Mutations in a minibinder and their effects at a protein interface

The target is a U3 small nucleolar RNA-associated protein 6 N-terminal domain-containing protein from Pentapetalae.

Target sequence: MADVVQFKLERMLNELDDLERRGLFSRREIAEIVKKRRKFEYRLKRPSPLKEDFLAYIDYEKQLDALRRLRKKSVLKKVRREKVEKVRLRLRRRVEDSRHLPACHEPV

Starting binder sequence: SEEDELEAAALVEDIAASRRYLRIVRGWLAELESKGNDRLREAMRQLRQIIAFFERRIREDRRELARVRARL

The predicted pose of the binder on its target:
Amino acid sequence: MADVVQFKLERMLNELDDLERRGLFSRREIAEIVKKRRKFEYRLKRPSPLKEDFLAYIDYEKQLDALRRLRKKSVLKKVRREKVEKVRLRLRRRVEDSRHLPACHEPV
Amino acid sequence: SEEDELEAAALVEDIAASRRYLRIVRGWLAELESKGNDRLREAMRQLRQIIAFFERRIREDRRELARVRARL
Repeated sequence: MADVVQFKLERMLNELDDLERRGLFSRREIAEIVKKRRKFEYRLKRPSPLKEDFLAYIDYEKQLDALRRLRKKSVLKKVRREKVEKVRLRLRRRVEDSRHLPACHEPV
Repeated sequence: SEEDELEAAALVEDIAASRRYLRIVRGWLAELESKGNDRLREAMRQLRQIIAFFERRIREDRRELARVRARL
């Protein structure tokens, strides 16, 4: 039982560390997520939880999932732009080398 | 492996917790349904929302549990 509790904590921390490494959430945001999840779970584990405790918990988890999905889409869009810009910069260098003219202030 | 065994045990506990939560909420819903009061419609909708959430969590956890057990 104690081993399972420790594993659940490590699993949660590993999941949240992965989100930080992927750039989806900051360290501060992750600390707040951990704090809120522990608060909700504590309320639900009481002998007499309230309907409002369940509603608040599922609403929070739905909001968090929606935010995670939105940020994942934004990060992927940024990565694609960076790859396209990297290709444009390589092509621009090849043109500059062949023309012997500097390219300045063109949109990229 | 030891990590897979702990993961399986954690998933079993998560499923058991979700089943406890469903027992509570389904009990409340059954009570409200027996009254047949239109004023309770929103409360019943909220209880069904909670039930759907934990039912989905159990399905996801059972799927992951099956994957973990296949690795053991």

All structures and binding outcomes here are computed predictions, untested by experiment.

In the first trial, Tyr21Arg is predicted to perform better than the starting design. Arginine keeps tyrosine's packing against target Leu44 and Phe54 and adds a salt bridge to target Glu41, while binder Arg20 loses its hydrogen bonds to the target backbone. The gain could come from the new charge or from removing the ring. This variant becomes the baseline, the design on which further mutations are made.

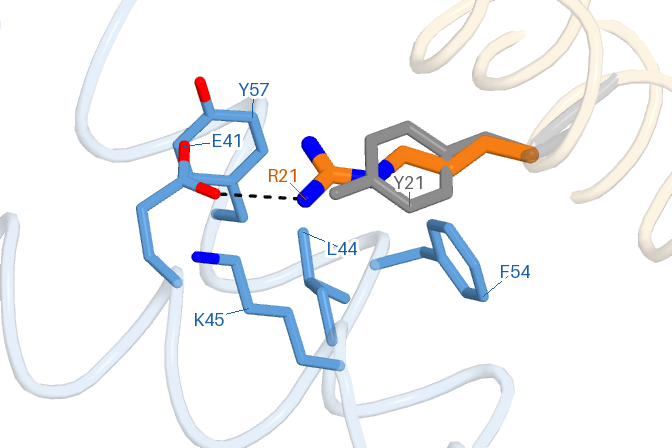
Tyr21Arg, with the old side chain gray, the new one orange, and target Glu41, Leu44 and Phe54 among the residues in blue. The close-ups each come from a single predicted structure, whose polar contacts are dashed; the description keeps to bonds found in a majority of the models.

Once Glu13Asp/Asp14Gln/Trp28Tyr/Phe53Val is in the sequence, expected affinity is far lower. In the baseline, binder Glu13 and Asp14 pair with target Lys8, binder Trp28 rests on target Pro49, Leu50, Lys51 and Phe54, and binder Phe53 covers target Ile58. The variant cannot be placed reliably, so no single mutation can be blamed.

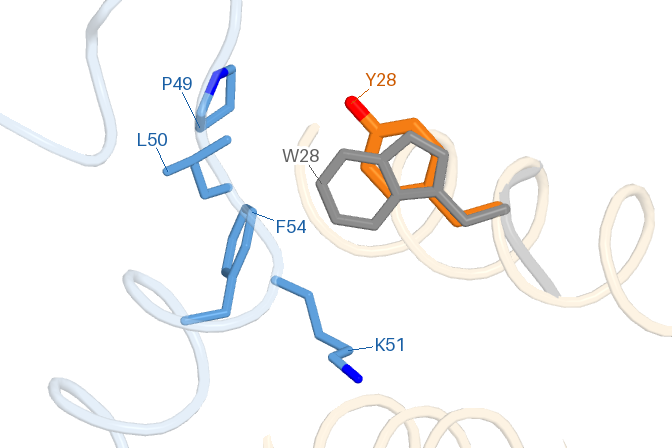
Trp28Tyr, overlaid on the baseline pose, beside target Pro49, Leu50, Lys51 and Phe54.

The predicted interface for Gln46Arg is far worse than the baseline's. Glutamine hydrogen-bonds to target Lys51 and lies against target Leu55, whereas arginine yields no dependable model of the complex. Repulsion between the new positive charge and that lysine is a plausible cause.

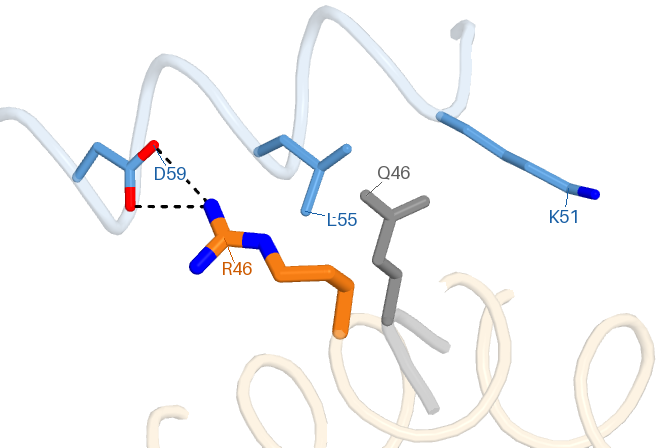
Gln46Arg near target Lys51, Leu55 and Asp59.

Judged against the baseline, Leu6Lys/Glu13Leu greatly diminishes predicted binding. Binder Leu6 sits against target Asp3 and Phe7, but lysine finds no lasting partner. At binder position 13, leucine only grazes target Lys8, where glutamate forms a salt bridge. The binder shifts, probably because both a nonpolar and a charged attachment are gone.

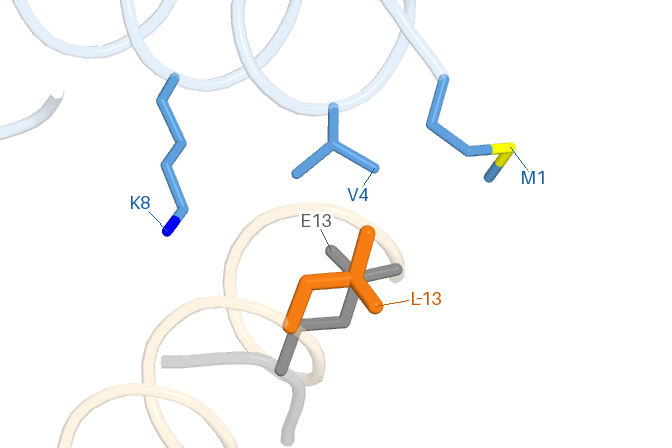
Glu13Leu beside target Met1, Val4 and Lys8.

Introducing Ala43Glu/Ile50Val raises predicted affinity. Alanine scarcely reaches target Lys51, while the longer, acidic glutamate forms a salt bridge with it, and binder Gln46 gives up its hydrogen bond there. Valine retains contact with target Phe54 and Ile58 but leaves Leu55. The charge pair is a likely benefit, though its effect is not isolated. Both mutations join the baseline.

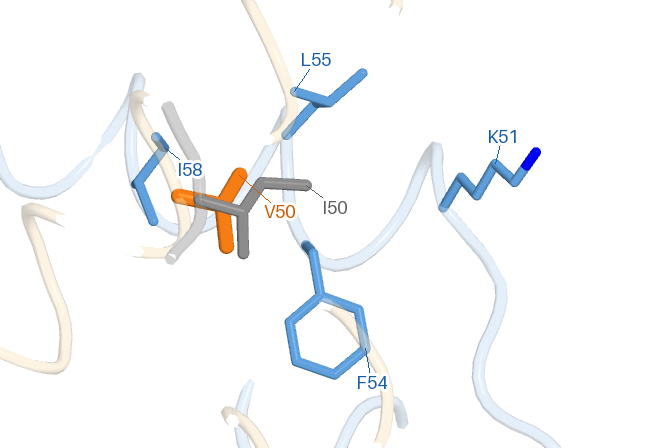
Ile50Val among target Lys51, Phe54, Leu55 and Ile58.

With Asn37Asp/Glu43Lys/Met44Glu/Val50Ile in place, modelled binding is much weaker than the baseline's. Binder positions 37 and 44 have no stable target contact before or after, and isoleucine regains target Leu55. The charge reversal at binder position 43 is the chief suspect, since it replaces the partner of target Lys51 with a like charge.

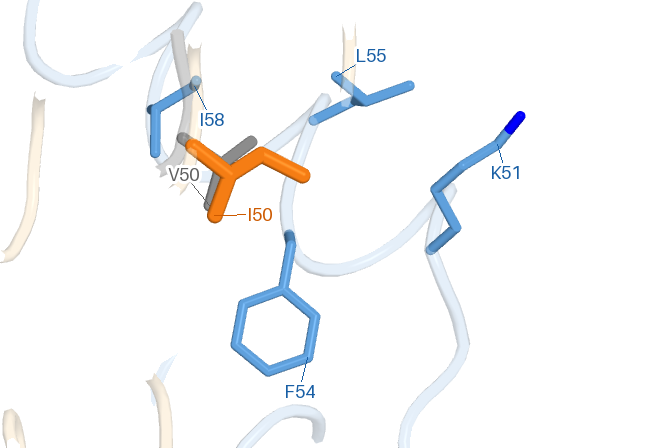
Val50Ile among target Lys51, Phe54, Leu55 and Ile58.

The Phe53Ile variant is predicted to perform worse than the baseline. The ring spans target Tyr57, Ile58 and Glu61, whereas isoleucine meets Ile58 and Lys62. Binder Gln46 also parts from target Leu55. This surface appears to suit a broad aromatic face better than a branched aliphatic group.

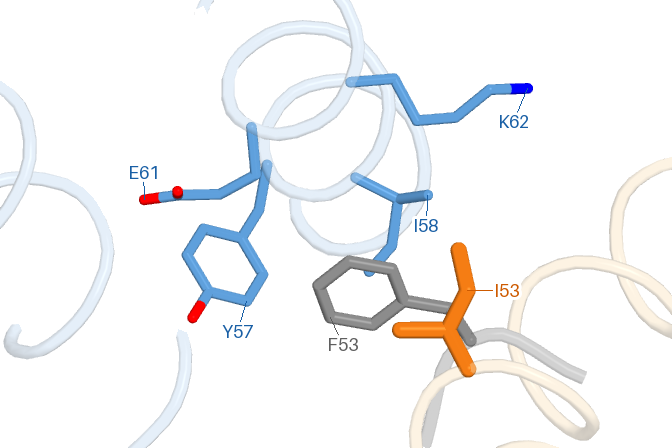
Phe53Ile beside target Tyr57, Ile58, Glu61 and Lys62.

Once the binder carries Glu7Phe/Ala10Glu/Glu13Trp/Arg21Tyr, computed affinity drops sharply. Binder positions 6, 7, 10 and 13 all lose their hold around target Phe7 and Lys8, and the pose moves. The restored tyrosine keeps target Leu44 and Phe54 but forfeits the Glu41 salt bridge. Added bulk may prevent the start of the binder's first helix from seating.

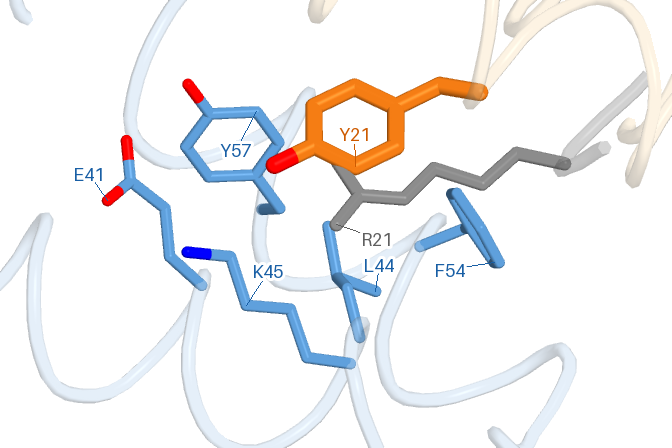
Arg21Tyr near target Glu41, Leu44 and Phe54.

The modelled interface for Glu3Arg/Glu13Ser/Gln49Glu/Ala70Arg is better than the baseline's. Binder Arg3 lies against target Phe7, which glutamate only brushes, and binder Ser13 holds target Lys8 by a hydrogen bond instead of a salt bridge. Binder Glu49 turns marginal contacts into packing with target Ile58 and a salt bridge with Lys62, while binder Arg70 has no steady partner. Credit cannot be divided, and all four are carried forward.

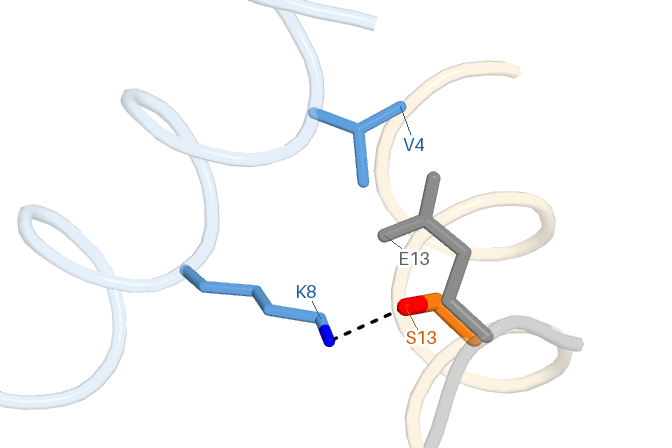
Glu13Ser beside target Val4 and Lys8.

Compared with this new baseline, Glu7Leu/Ala10Glu diminishes predicted binding. Leucine keeps target Phe7 and adds Arg11. Glutamate gains target Val4 and a salt bridge to Arg11, but lacks alanine's contact with Phe7, and binder Ser13 loses its hydrogen bond. Despite the new charge pair, a small residue may fit better at binder position 10.

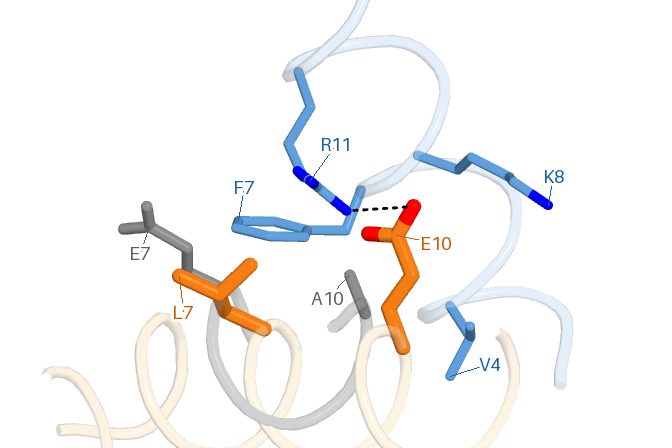
Glu7Leu/Ala10Glu with target Val4, Phe7, Lys8 and Arg11.

Introducing Phe53Ser/Arg57Gln greatly lowers expected affinity. Both original side chains lean on target Tyr57, and the arginine also hydrogen-bonds to it. Neither shorter, polar replacement maintains a target contact, and binder Glu49 comes away from target Ile58. Losing cover over this patch probably explains the decline.

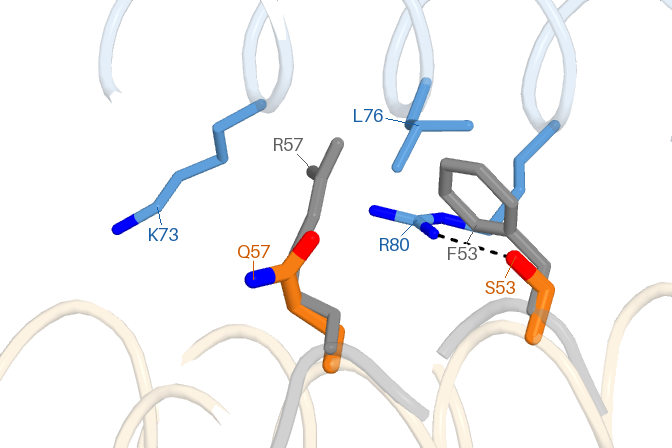
Phe53Ser/Arg57Gln, with the baseline overlaid on the variant's pose, near target Lys73, Leu76 and Arg80.

With Leu6Val/Asp14Ser/Val25Thr/Phe53Thr in place, predicted binding is far weaker. The original contacts at these positions, including packing with target Phe7, Phe54 and Ile58 and salt bridges to target Lys8 and Arg11, disappear. The binder adopts another pose, its Thr25 hydrogen-bonding to target Tyr57 and its Thr53 meeting target Asp65, apparently a poor exchange.

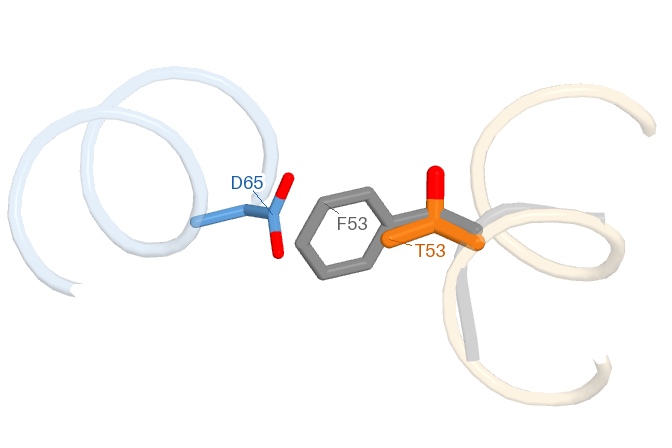
Phe53Thr, with the baseline overlaid on the variant's pose, beside target Asp65.

The Arg3Glu/Ser13Arg variant fares worse than the baseline in prediction. Glutamate hardly reaches target Phe7, where arginine packs. Binder Arg13 touches target Val4 but puts a positive charge beside target Lys8 in place of a hydrogen bond, and binder Asp14 loses its bridge to target Arg11. Repulsion and lost packing may both contribute.

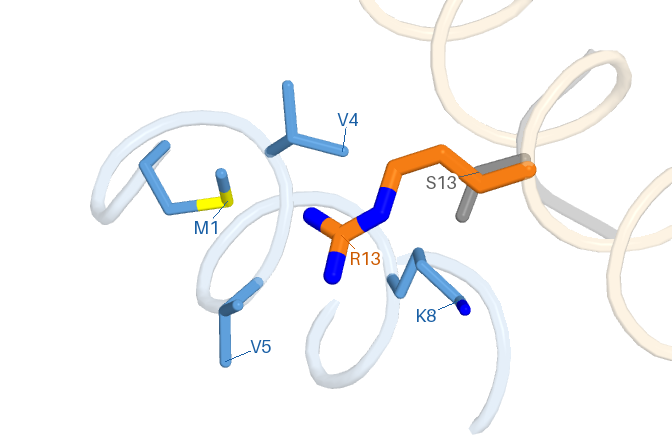
Ser13Arg near target Met1, Val4, Val5 and Lys8.

Once Gln46Phe is present, expected affinity is lower. Either side chain rests on target Leu55, so the ring gains no new partner, while binder Glu49 loses both target Ile58 and Lys62. The bulkier residue may disturb its neighbour one helical turn away.

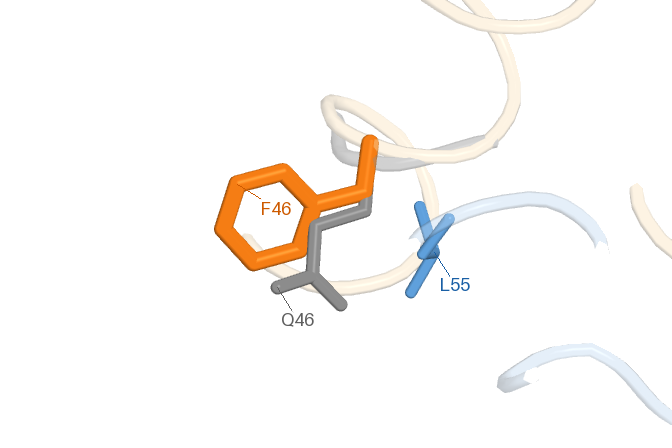
Gln46Phe beside target Leu55.

The computed interface for Leu6Glu/Ala10Phe/Glu43Leu/Phe53Gly is much poorer than the baseline's. Leucine cannot form the salt bridge to target Lys51, and glycine offers nothing to target Tyr57 or Ile58. The binder settles differently, with its positions 6 and 10 leaving target Phe7 for the region around Leu76. Several attachments change at once, so the cause is probably shared.

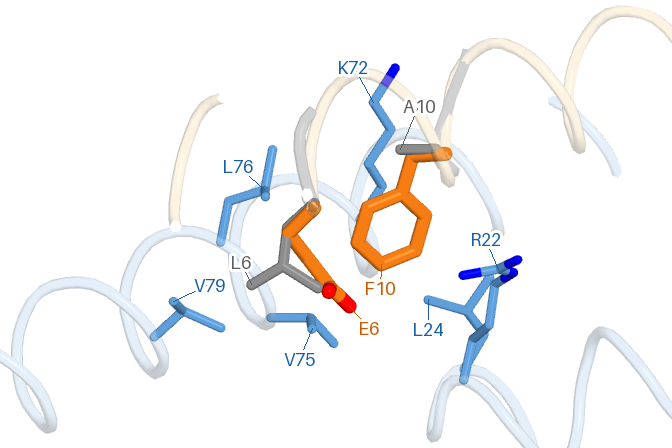
Leu6Glu/Ala10Phe, with the baseline overlaid on the variant's pose, near target Arg22, Leu24, Lys72, Val75 and Leu76.

Judged against the baseline, Leu6Met makes little difference to predicted binding. Methionine preserves leucine's contacts with target Asp3 and Phe7 and adds Val4, suggesting that either nonpolar chain can serve. The baseline keeps leucine.

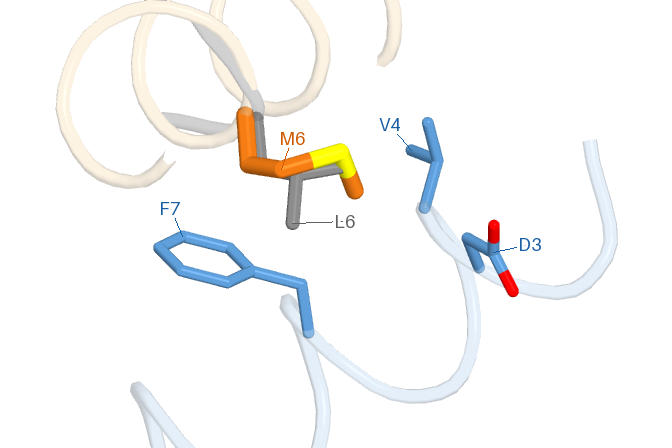
Leu6Met beside target Asp3, Val4 and Phe7.

Introducing Arg21Ser leaves predicted affinity about the same. Serine still touches target Phe54 but gives up Leu44 and the Glu41 salt bridge, while binder Val50 gains target Leu55. The bridge thus seems dispensable here, and the first trial's gain may owe more to removing tyrosine. Arginine is retained.

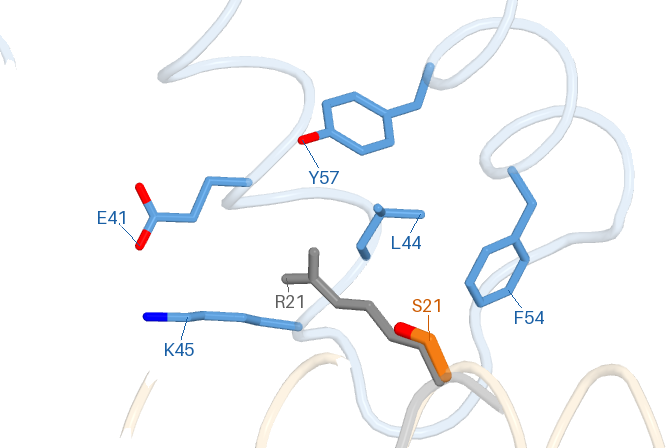
Arg21Ser near target Glu41, Leu44 and Phe54.

The best design overall carries Glu3Arg/Glu13Ser/Tyr21Arg/Ala43Glu/Gln49Glu/Ile50Val/Ala70Arg. Its interface is modelled with confidence, and its predicted binding is far better than the starting design's.

Final binder sequence: SERDELEAAALVSDIAASRRRLRIVRGWLAELESKGNDRLREEMRQLREVIAFFERRIREDRRELARVRRRL

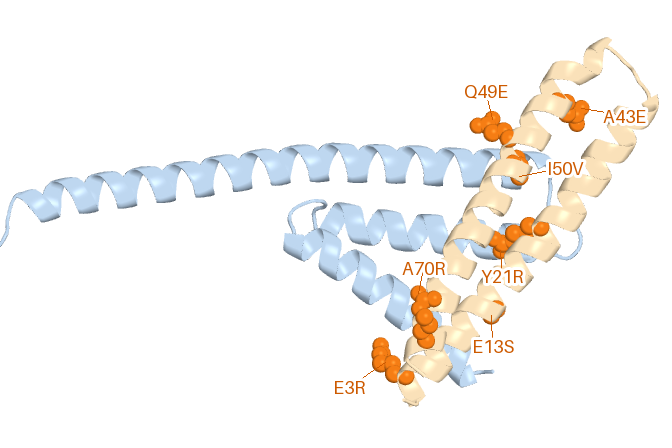
The final complex, with the target pale blue, the binder pale orange and side chains that differ from the start as orange spheres.

The predictions favor a binder that covers the target's nonpolar surface around Phe54, Tyr57 and Ile58. Binder Val25, Trp28, Val50, Phe53, Phe54 and Arg57 supply that cover, with the clearest evidence for an aromatic ring at 53. At a second patch, around target Phe7, the preferred binder has a long nonpolar residue at 6 and a small one at 10. Binder position 21 accepts arginine or serine.

Around these patches, the predictions favor partners for the target's positive charges: binder Glu43 for Lys51, binder Glu49 for Lys62, binder Asp14 for Lys8 and Arg11, and a hydrogen-bond acceptor at binder position 13 for Lys8. These preferences are inferred from combined mutations. The changes to avoid in the binder are positive charge at 13, 43 or 46, bulk at 10 or 46, and loss of the ring at 53.